Q: How can an antibody hold a largely helical surface where acidic side chains lie beside exposed hydrophobic ones? That is the problem this site poses on RelE, an addiction module toxin from Cyanophyceae.

Target: MKRPVVLTPQTEQDLEKIYDWYEQRNKGLGSEFIRIIDANLSQIQRYPGAHPVVRKNIRRKIIRRFPYALFYIITETQIVIIACLHLKQDLQQQSRLQ

Starting antibody Fv: VH: EVQLVESGGGLVQPGKSLKLSCEASGFKLSNFRMHWVRQAPGRGLESVAYISYDGDEKKYADAVKGRFTVSRDNAKNLLFLQMNILKSEDTAMYYCARRRFSTLYWGQGTMVTVSS VL: DIQMTQSPSSLPASLGDRVTINCQASQDTRRRVNWYQQKPGKAPKLLIYYADILADGVPSRFSGSGSGRDSSFTISSLESEDIGSYYCQQSSDYLLTFGPGTKLEIK

Folding the sequences together gives this model.
Amino acid sequence: MKRPVVLTPQTEQDLEKIYDWYEQRNKGLGSEFIRIIDANLSQIQRYPGAHPVVRKNIRRKIIRRFPYALFYIITETQIVIIACLHLKQDLQQQSRLQ
Amino acid sequence: EVQLVESGGGLVQPGKSLKLSCEASGFKLSNFRMHWVRQAPGRGLESVAYISYDGDEKKYADAVKGRFTVSRDNAKNLLFLQMNILKSEDTAMYYCARRRFSTLYWGQGTMVTVSS
Amino acid sequence: DIQMTQSPSSLPASLGDRVTINCQASQDTRRRVNWYQQKPGKAPKLLIYYADILADGVPSRFSGSGSGRDSSFTISSLESEDIGSYYCQQSSDYLLTFGPGTKLEIK
Repeated sequence: MKRPVVLTPQTEQDLEKIYDWYEQRNKGLGSEFIRIIDANLSQIQRYPGAHPVVRKNIRRKIIRRFPYALFYIITETQIVIIACLHLKQDLQQQSRLQ
Repeated sequence: EVQLVESGGGLVQPGKSLKLSCEASGFKLSNFRMHWVRQAPGRGLESVAYISYDGDEKKYADAVKGRFTVSRDNAKNLLFLQMNILKSEDTAMYYCARRRFSTLYWGQGTMVTVSS
Repeated sequence: DIQMTQSPSSLPASLGDRVTINCQASQDTRRRVNWYQQKPGKAPKLLIYYADILADGVPSRFSGSGSGRDSSFTISSLESEDIGSYYCQQSSDYLLTFGPGTKLEIK
């Protein structure tokens, strides 16, 4: 059975800021980013265990074409996307992954 | 699965009050910004209210400002709309809607009729 | 508040026609514009989001575009199940606002 995929408020803010940044640089690039995010969310939903654990119970899916990754946890009832972060960010110092 | 179920509509007289409820199931309400949207019979969609994840930010359409109050109880997965000083132009189907990114997932609506 | 206008208000069309509905915002939406279809007696159904992304399960004959204050929605070849009302909706502000709607009818 497929668990629902939900985004934390902070993750929604991550995605909205990234969308605005890409749209400001090239119109339509933010939409392309969101389209890719939606595809990756679907892949996580179908194969939640397929992506590596990077800290504790947090898994990371790297997004092709954009320098970002989705971070998520799997619970009994749902899959929770807890962050969308740029690949150059220091995971050891990222409080949202603690 | 994911459901939004509105209740509390009905026939009321002008000047009276009514409180609508929206019960969410299949997801945690606290993860979502929420909206109330209404549609008068034969008319278009009109935004009524917005409320943030934890209720610390609320916005209202000009037509209802000062008369309507949106609130939420995240522990019980409930969204509310308190409607005071009802007018005939408030007659409409009232939908609660879950916001994800910039899009809405809609409930089935509850009808409010304001008439003498 | 961001105000939305929409044209035409009523659109009679024949099966197989290419149909275009236009929407204009009072300020730049940053392409945060959605399109909904509403059948009589039903809640609105999302078709397009972020100006041009097709929602899951929506046929490829539907498309959207947008830049600045202007957005458009197109059905490439009208089918009978496409009868209904269509609404644009901006989502660049906290309070979402809708266009006044376009009633699409088969001649």

A: It has to accommodate the charges while shielding the hydrophobic surface from water. All structures and outcomes here are computed predictions about the interface, not measurements. Binder residues carry HC or LC for heavy or light chain, numbered sequentially along each; unlabelled residues are the target's. The best design so far, initially the starting one, is the reference.

Q: Would a variant with HC F101S, LC R32V and LC Y49W lose grip?

A: Yes, its predicted grip loosens, in a different pose. HC F101, in CDR-H3, covers L7 and L15, whereas serine sits by E16 and Y19. Valine forfeits the salt bridge from LC R32 to D20, and tryptophan replaces the hydrogen bond from framework LC Y49 to D38 with packing.

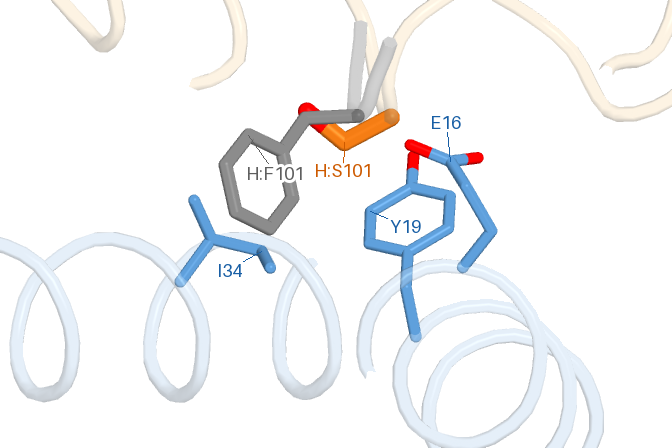
HC F101S near target E16, Y19 and I34, with the old binder overlaid on the new pose (old side chain gray, new orange, target blue). These views use one predicted model apiece and draw its polar contacts as dashes; a bond that most other predictions lack is treated as absent in the text.

Q: Should we expect HC R33H, HC F101Y and LC R32I to improve the reference?

A: No, expect a decline. The tyrosine keeps L7 and L15 and hydrogen-bonds to D38, but the pose shifts. Salt bridges vanish from HC R33 to E12 and E16 and from LC R32 to D20, perhaps outweighing that gain.

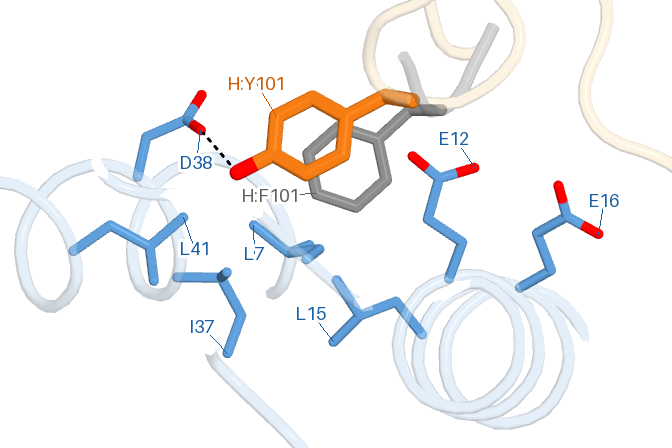
HC F101Y with target L7, E12, L15 and D38.

Q: Do LC R31Q and LC I53N raise, lower or preserve binding?

A: They lower predicted binding sharply, leaving no reliable pose. In the reference, LC R31 in CDR-L1 pairs with E23, while LC I53 in CDR-L2 rests on S31, I34 and R35. Losing either the charge or the hydrophobic cover could be responsible.

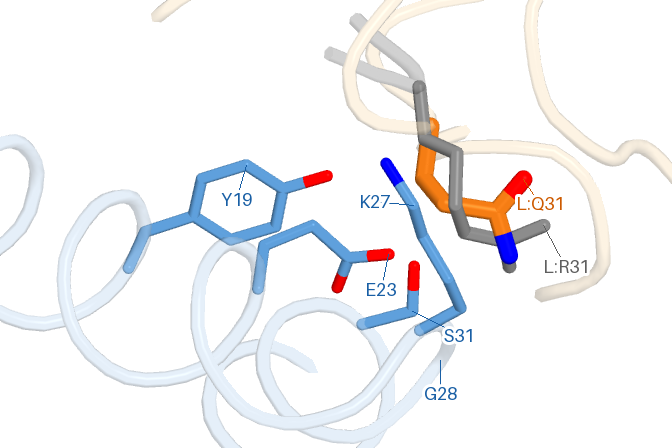
LC R31Q with target Y19, E23 and S31.

Q: Is the LC D52H variant a stronger binder than the reference?

A: No, it is predicted to be far weaker, with no dependable placement. The CDR-L2 aspartate forms a salt bridge with R35, which histidine cannot reproduce. Its charge or compact shape probably matters here.

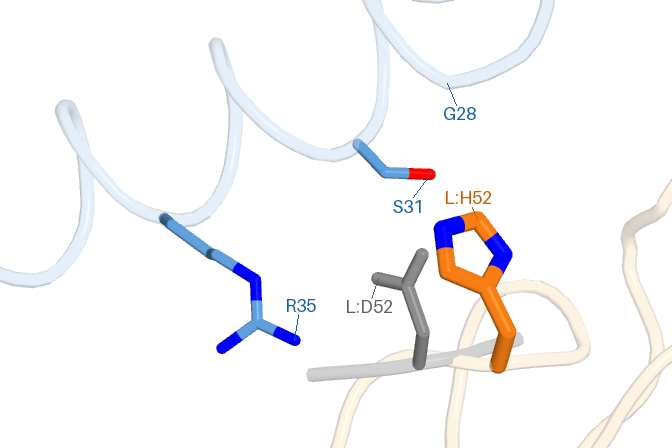
LC D52H with target G28, S31 and R35.

Q: Would HC R33T, HC F101W and LC Y49S be worth keeping?

A: No, modelled binding falls steeply. Tryptophan extends the hydrophobic contact to I34 and I37, but threonine and serine make no lasting contact, giving up the bridges to E12 and E16 and the bond to D38. The larger ring apparently cannot compensate.

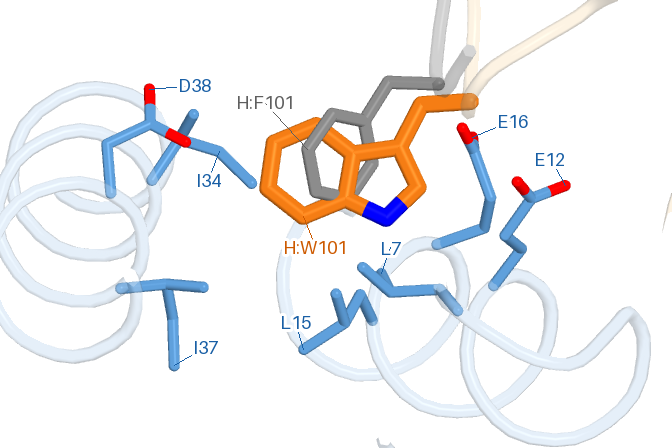
HC F101W with target L7, L15, I34 and I37.

Q: Would HC Y53F with HC F101D loosen the grip?

A: Yes, greatly in the prediction, and the pose becomes uncertain. HC Y53, in CDR-H2, loses the hydroxyl suited to bonding with E12. Aspartate brings negative charge to a leucine patch bordered by acids, a likely mismatch, though neither change is isolated.

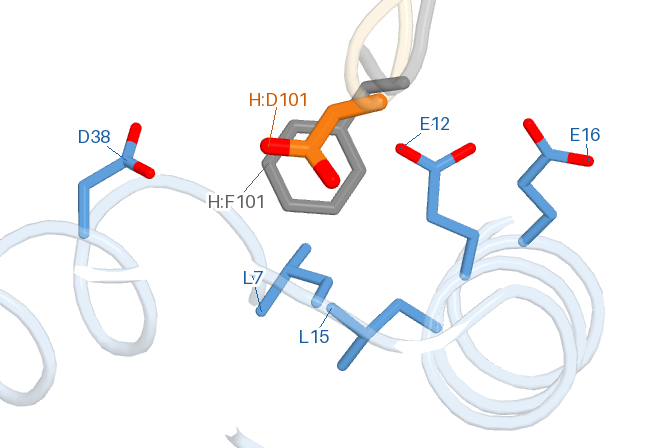
HC F101D overlaid on the earlier pose, with target L7, E12, L15 and E16.

Q: Should HC R100S with LC D52E improve the binder?

A: No, expect a large decline, without a trustworthy pose. HC R100 only grazes the target, and glutamate retains the charge that pairs with R35, so contacts explain little. Side-chain length or loop shape may matter.

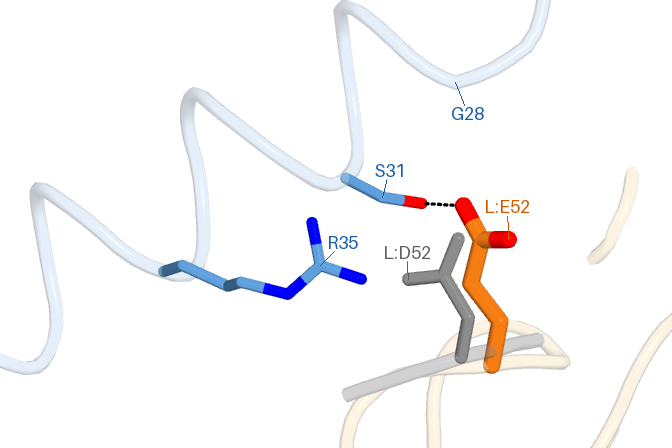
LC D52E with target S31 and R35.

Q: What do HC R33H, HC F101T and LC R32N do to binding?

A: They greatly lower it in the model, and no convincing complex emerges. Together they remove the arginines facing E12, E16 and D20 and the ring covering L7 and L15, plausibly weakening both kinds of attraction.

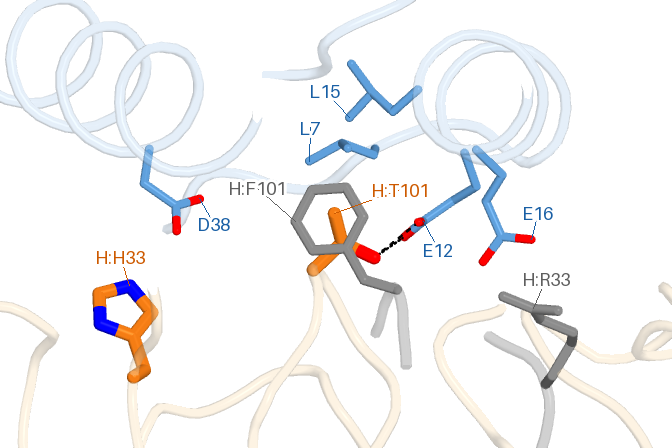
HC F101T and HC R33H with target L7, E12, L15 and E16.

Q: Is a variant with HC R33L and LC Y49N stronger?

A: No, it is computed to be much weaker, with its position unresolved. Leucine cannot pair with E12 or E16, and asparagine may be too short to reach D38 as the tyrosine does.

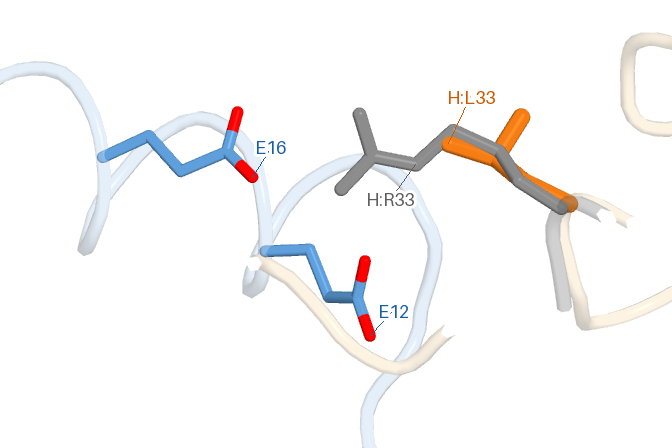
HC R33L overlaid on the earlier pose, with target E12 and E16.

Q: Would HC N31Y be worth adopting?

A: Yes, predicted binding improves, and this variant becomes the reference. The CDR-H1 asparagine merely brushes V6, L7 and P9. Tyrosine lies against the strand residues V6 and V80, and neighboring HC F32 now meets V6 too. The gain likely comes from burying those valines.

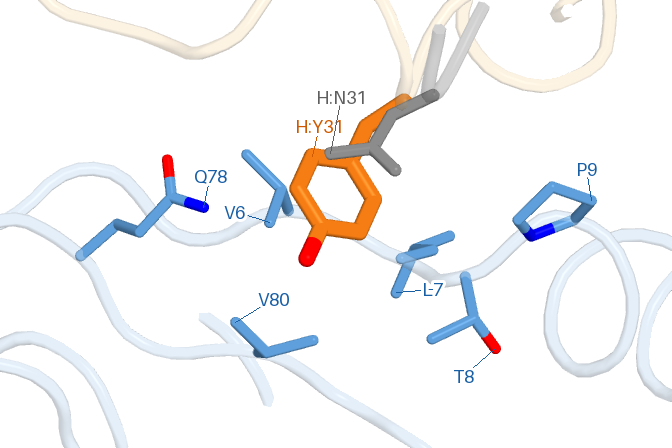
HC N31Y with target V6, P9 and V80.

Q: Would HC K28H with HC R33K lose grip?

A: No, the predicted grip stays about the same, so the reference stands. Histidine keeps the contact with Q78 and adds a backbone hydrogen bond, while the new lysine lacks arginine's bridges to E12 and E16. Those bridges appear dispensable here, unless the histidine offsets their loss.

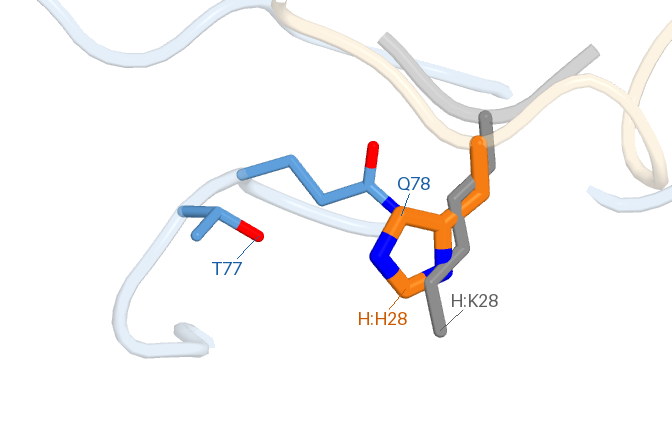
HC K28H with target T77 and Q78.

Q: Should we expect LC R32K with LC S91G to help?

A: Yes, improvement is expected, and both carry forward. Lysine preserves the contacts with Y19 and D20 but drops arginine's bond to the E16 backbone. LC position 91, in CDR-L3, has no persistent contact before or after. HC F101 now reaches I34, suggesting a better fit that cannot be credited to either substitution alone.

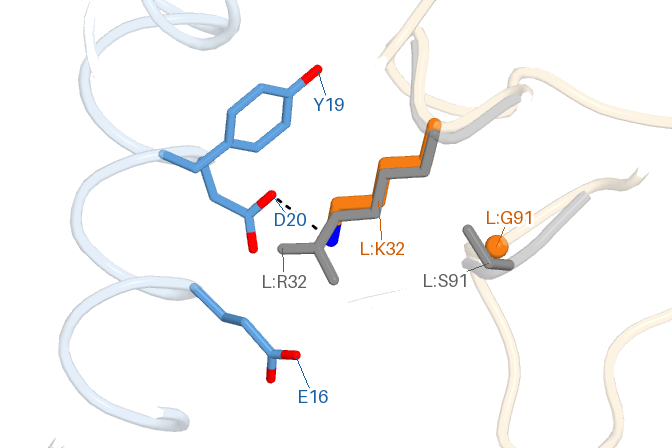
LC R32K and LC S91G with target E16, Y19 and D20.

Q: Do HC F101L, LC R30S and LC I53L raise, lower or preserve binding?

A: They raise predicted binding, and all three enter the reference. HC L101 gives up L7 and I34 but keeps E12, L15 and E16. LC S30 retains the backbone bond to Y19 without the bridge to D20, and LC L53 touches the same residues as isoleucine. LC Y49 gains packing against I34 and LC Y50 against S31, so closer seating on that helix may explain the result.

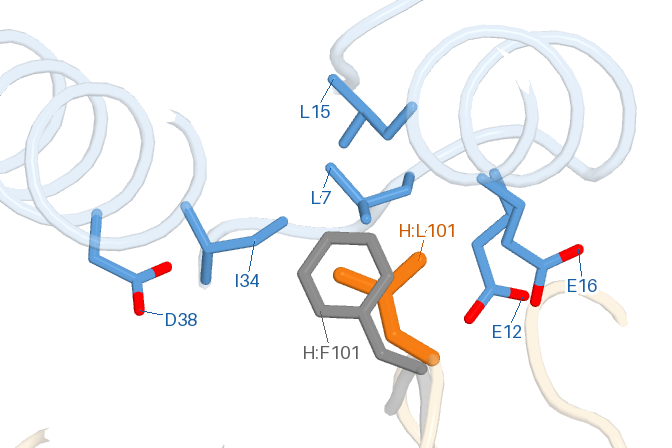
HC F101L with target L7, E12, L15, E16 and I34.

Q: Is the variant with LC K32R, LC D52K and LC L53S stronger?

A: No, it is predicted to be far weaker. The pose shifts, and arginine pairs with E16 instead of D20. Serine abandons S31, I34 and R35. LC D52 only skims S31 in this reference, so no bridge breaks there, but lysine may be unwelcome near R35.

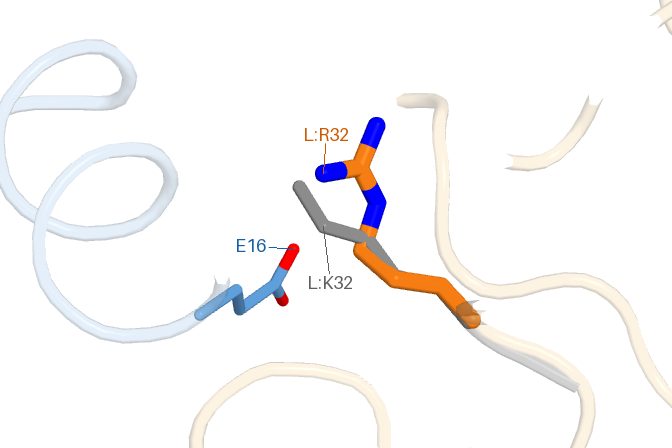
LC K32R with target E16, the old binder overlaid on the new pose.

Q: Would HC Y53H, LC R31N and LC Y49W be worth keeping?

A: No, computed binding declines. Histidine stays on P9 but loses the bond to E12. Asparagine reduces the E23 salt bridge to a hydrogen bond and releases S31. Tryptophan covers I34 and D38 without bonding to the acid. Packing alone seems a poor replacement for these polar links.

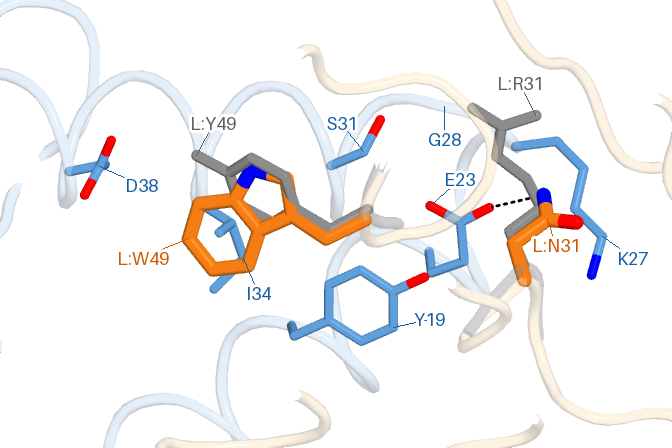
LC R31N and LC Y49W with target E23, S31, I34 and D38.

Q: Would HC F32I, HC Y53K and LC R31K loosen the grip?

A: Yes, the modelled grip loosens greatly. Contacts with V6, P9 and E23 survive, but HC K53 misses E12 and LC K31 misses S31. HC R33 also releases E16, and bonds from HC R100 to V5 and LC Y50 to S31 disappear. Charge alone seems insufficient to maintain this network.

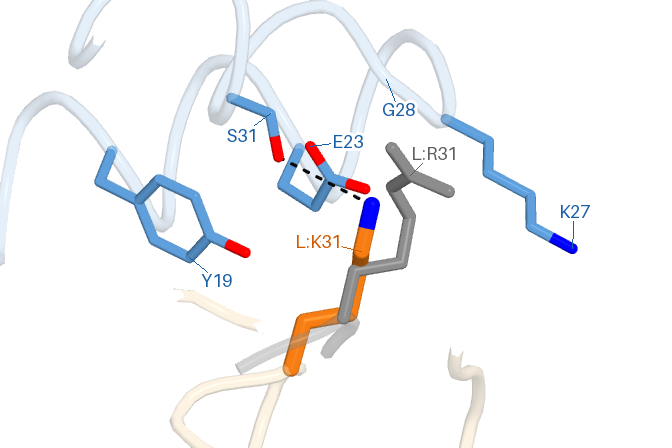
LC R31K with target E23, G28 and S31.

Q: Should LC S30T improve the binder?

A: No, expect no meaningful change, so serine stays. Both make the backbone bond to Y19. Threonine adds contact with E23 while LC Y50 loses packing on S31, possibly an even trade.

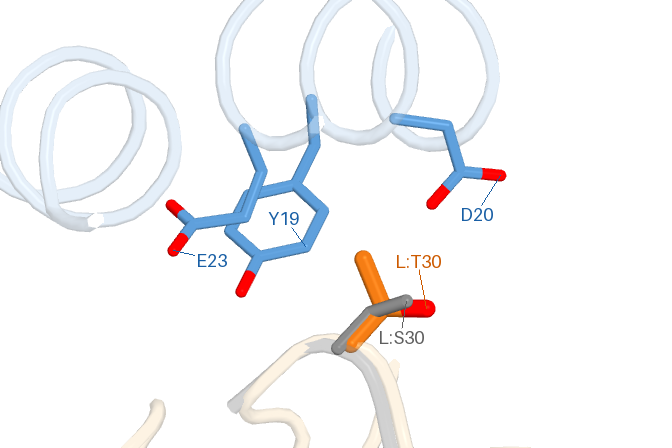
LC S30T with target Y19, D20 and E23.

Q: Which design comes out best overall?

A: The one combining HC N31Y and HC F101L with LC R30S, LC R32K, LC I53L and LC S91G. It is predicted to bind far better than the start, with a confidently modelled interface.

Final design: VH: EVQLVESGGGLVQPGKSLKLSCEASGFKLSYFRMHWVRQAPGRGLESVAYISYDGDEKKYADAVKGRFTVSRDNAKNLLFLQMNILKSEDTAMYYCARRRLSTLYWGQGTMVTVSS VL: DIQMTQSPSSLPASLGDRVTINCQASQDTSRKVNWYQQKPGKAPKLLIYYADLLADGVPSRFSGSGSGRDSSFTISSLESEDIGSYYCQQGSDYLLTFGPGTKLEIK

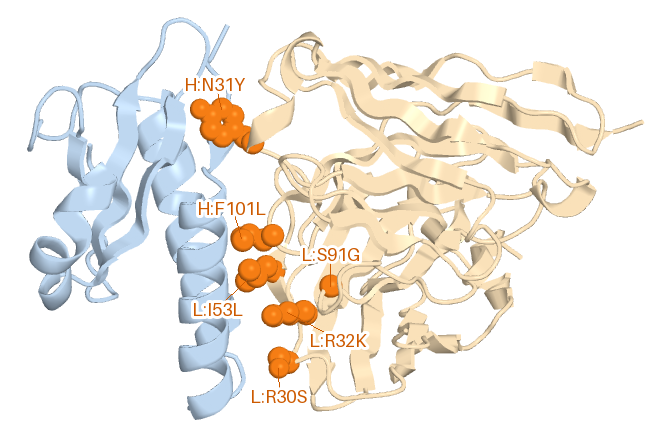
The final complex, with the target pale blue, the binder pale orange and side chains differing from the start as orange spheres.

Q: What does this target want from a binder?

A: The predictions favor hydrophobic cover in three places: aromatic HC Y31 and HC F32 over the V6 strand, HC L101 against L15, and LC Y49, LC Y50 and LC L53 around I34. The tyrosine at HC 31 is the only gain traced to a single substitution.

They also favor positive side chains facing the acids, with LC R31 at E23 and LC K32 at D20. HC R33 pairs with E12 and E16, though one variant tolerates lysine there. Tyrosines at HC 53 and LC 49 combine packing with hydrogen bonds to E12 and D38, while serine or threonine suffices at LC 30.

Aspartate remains preferred at LC 52, even though its bridge to R35 is absent from the final model. The predictions discourage small polar residues at HC 101 or LC 53, and trading hydrogen bonds for bulk, although those warnings rest on combined substitutions.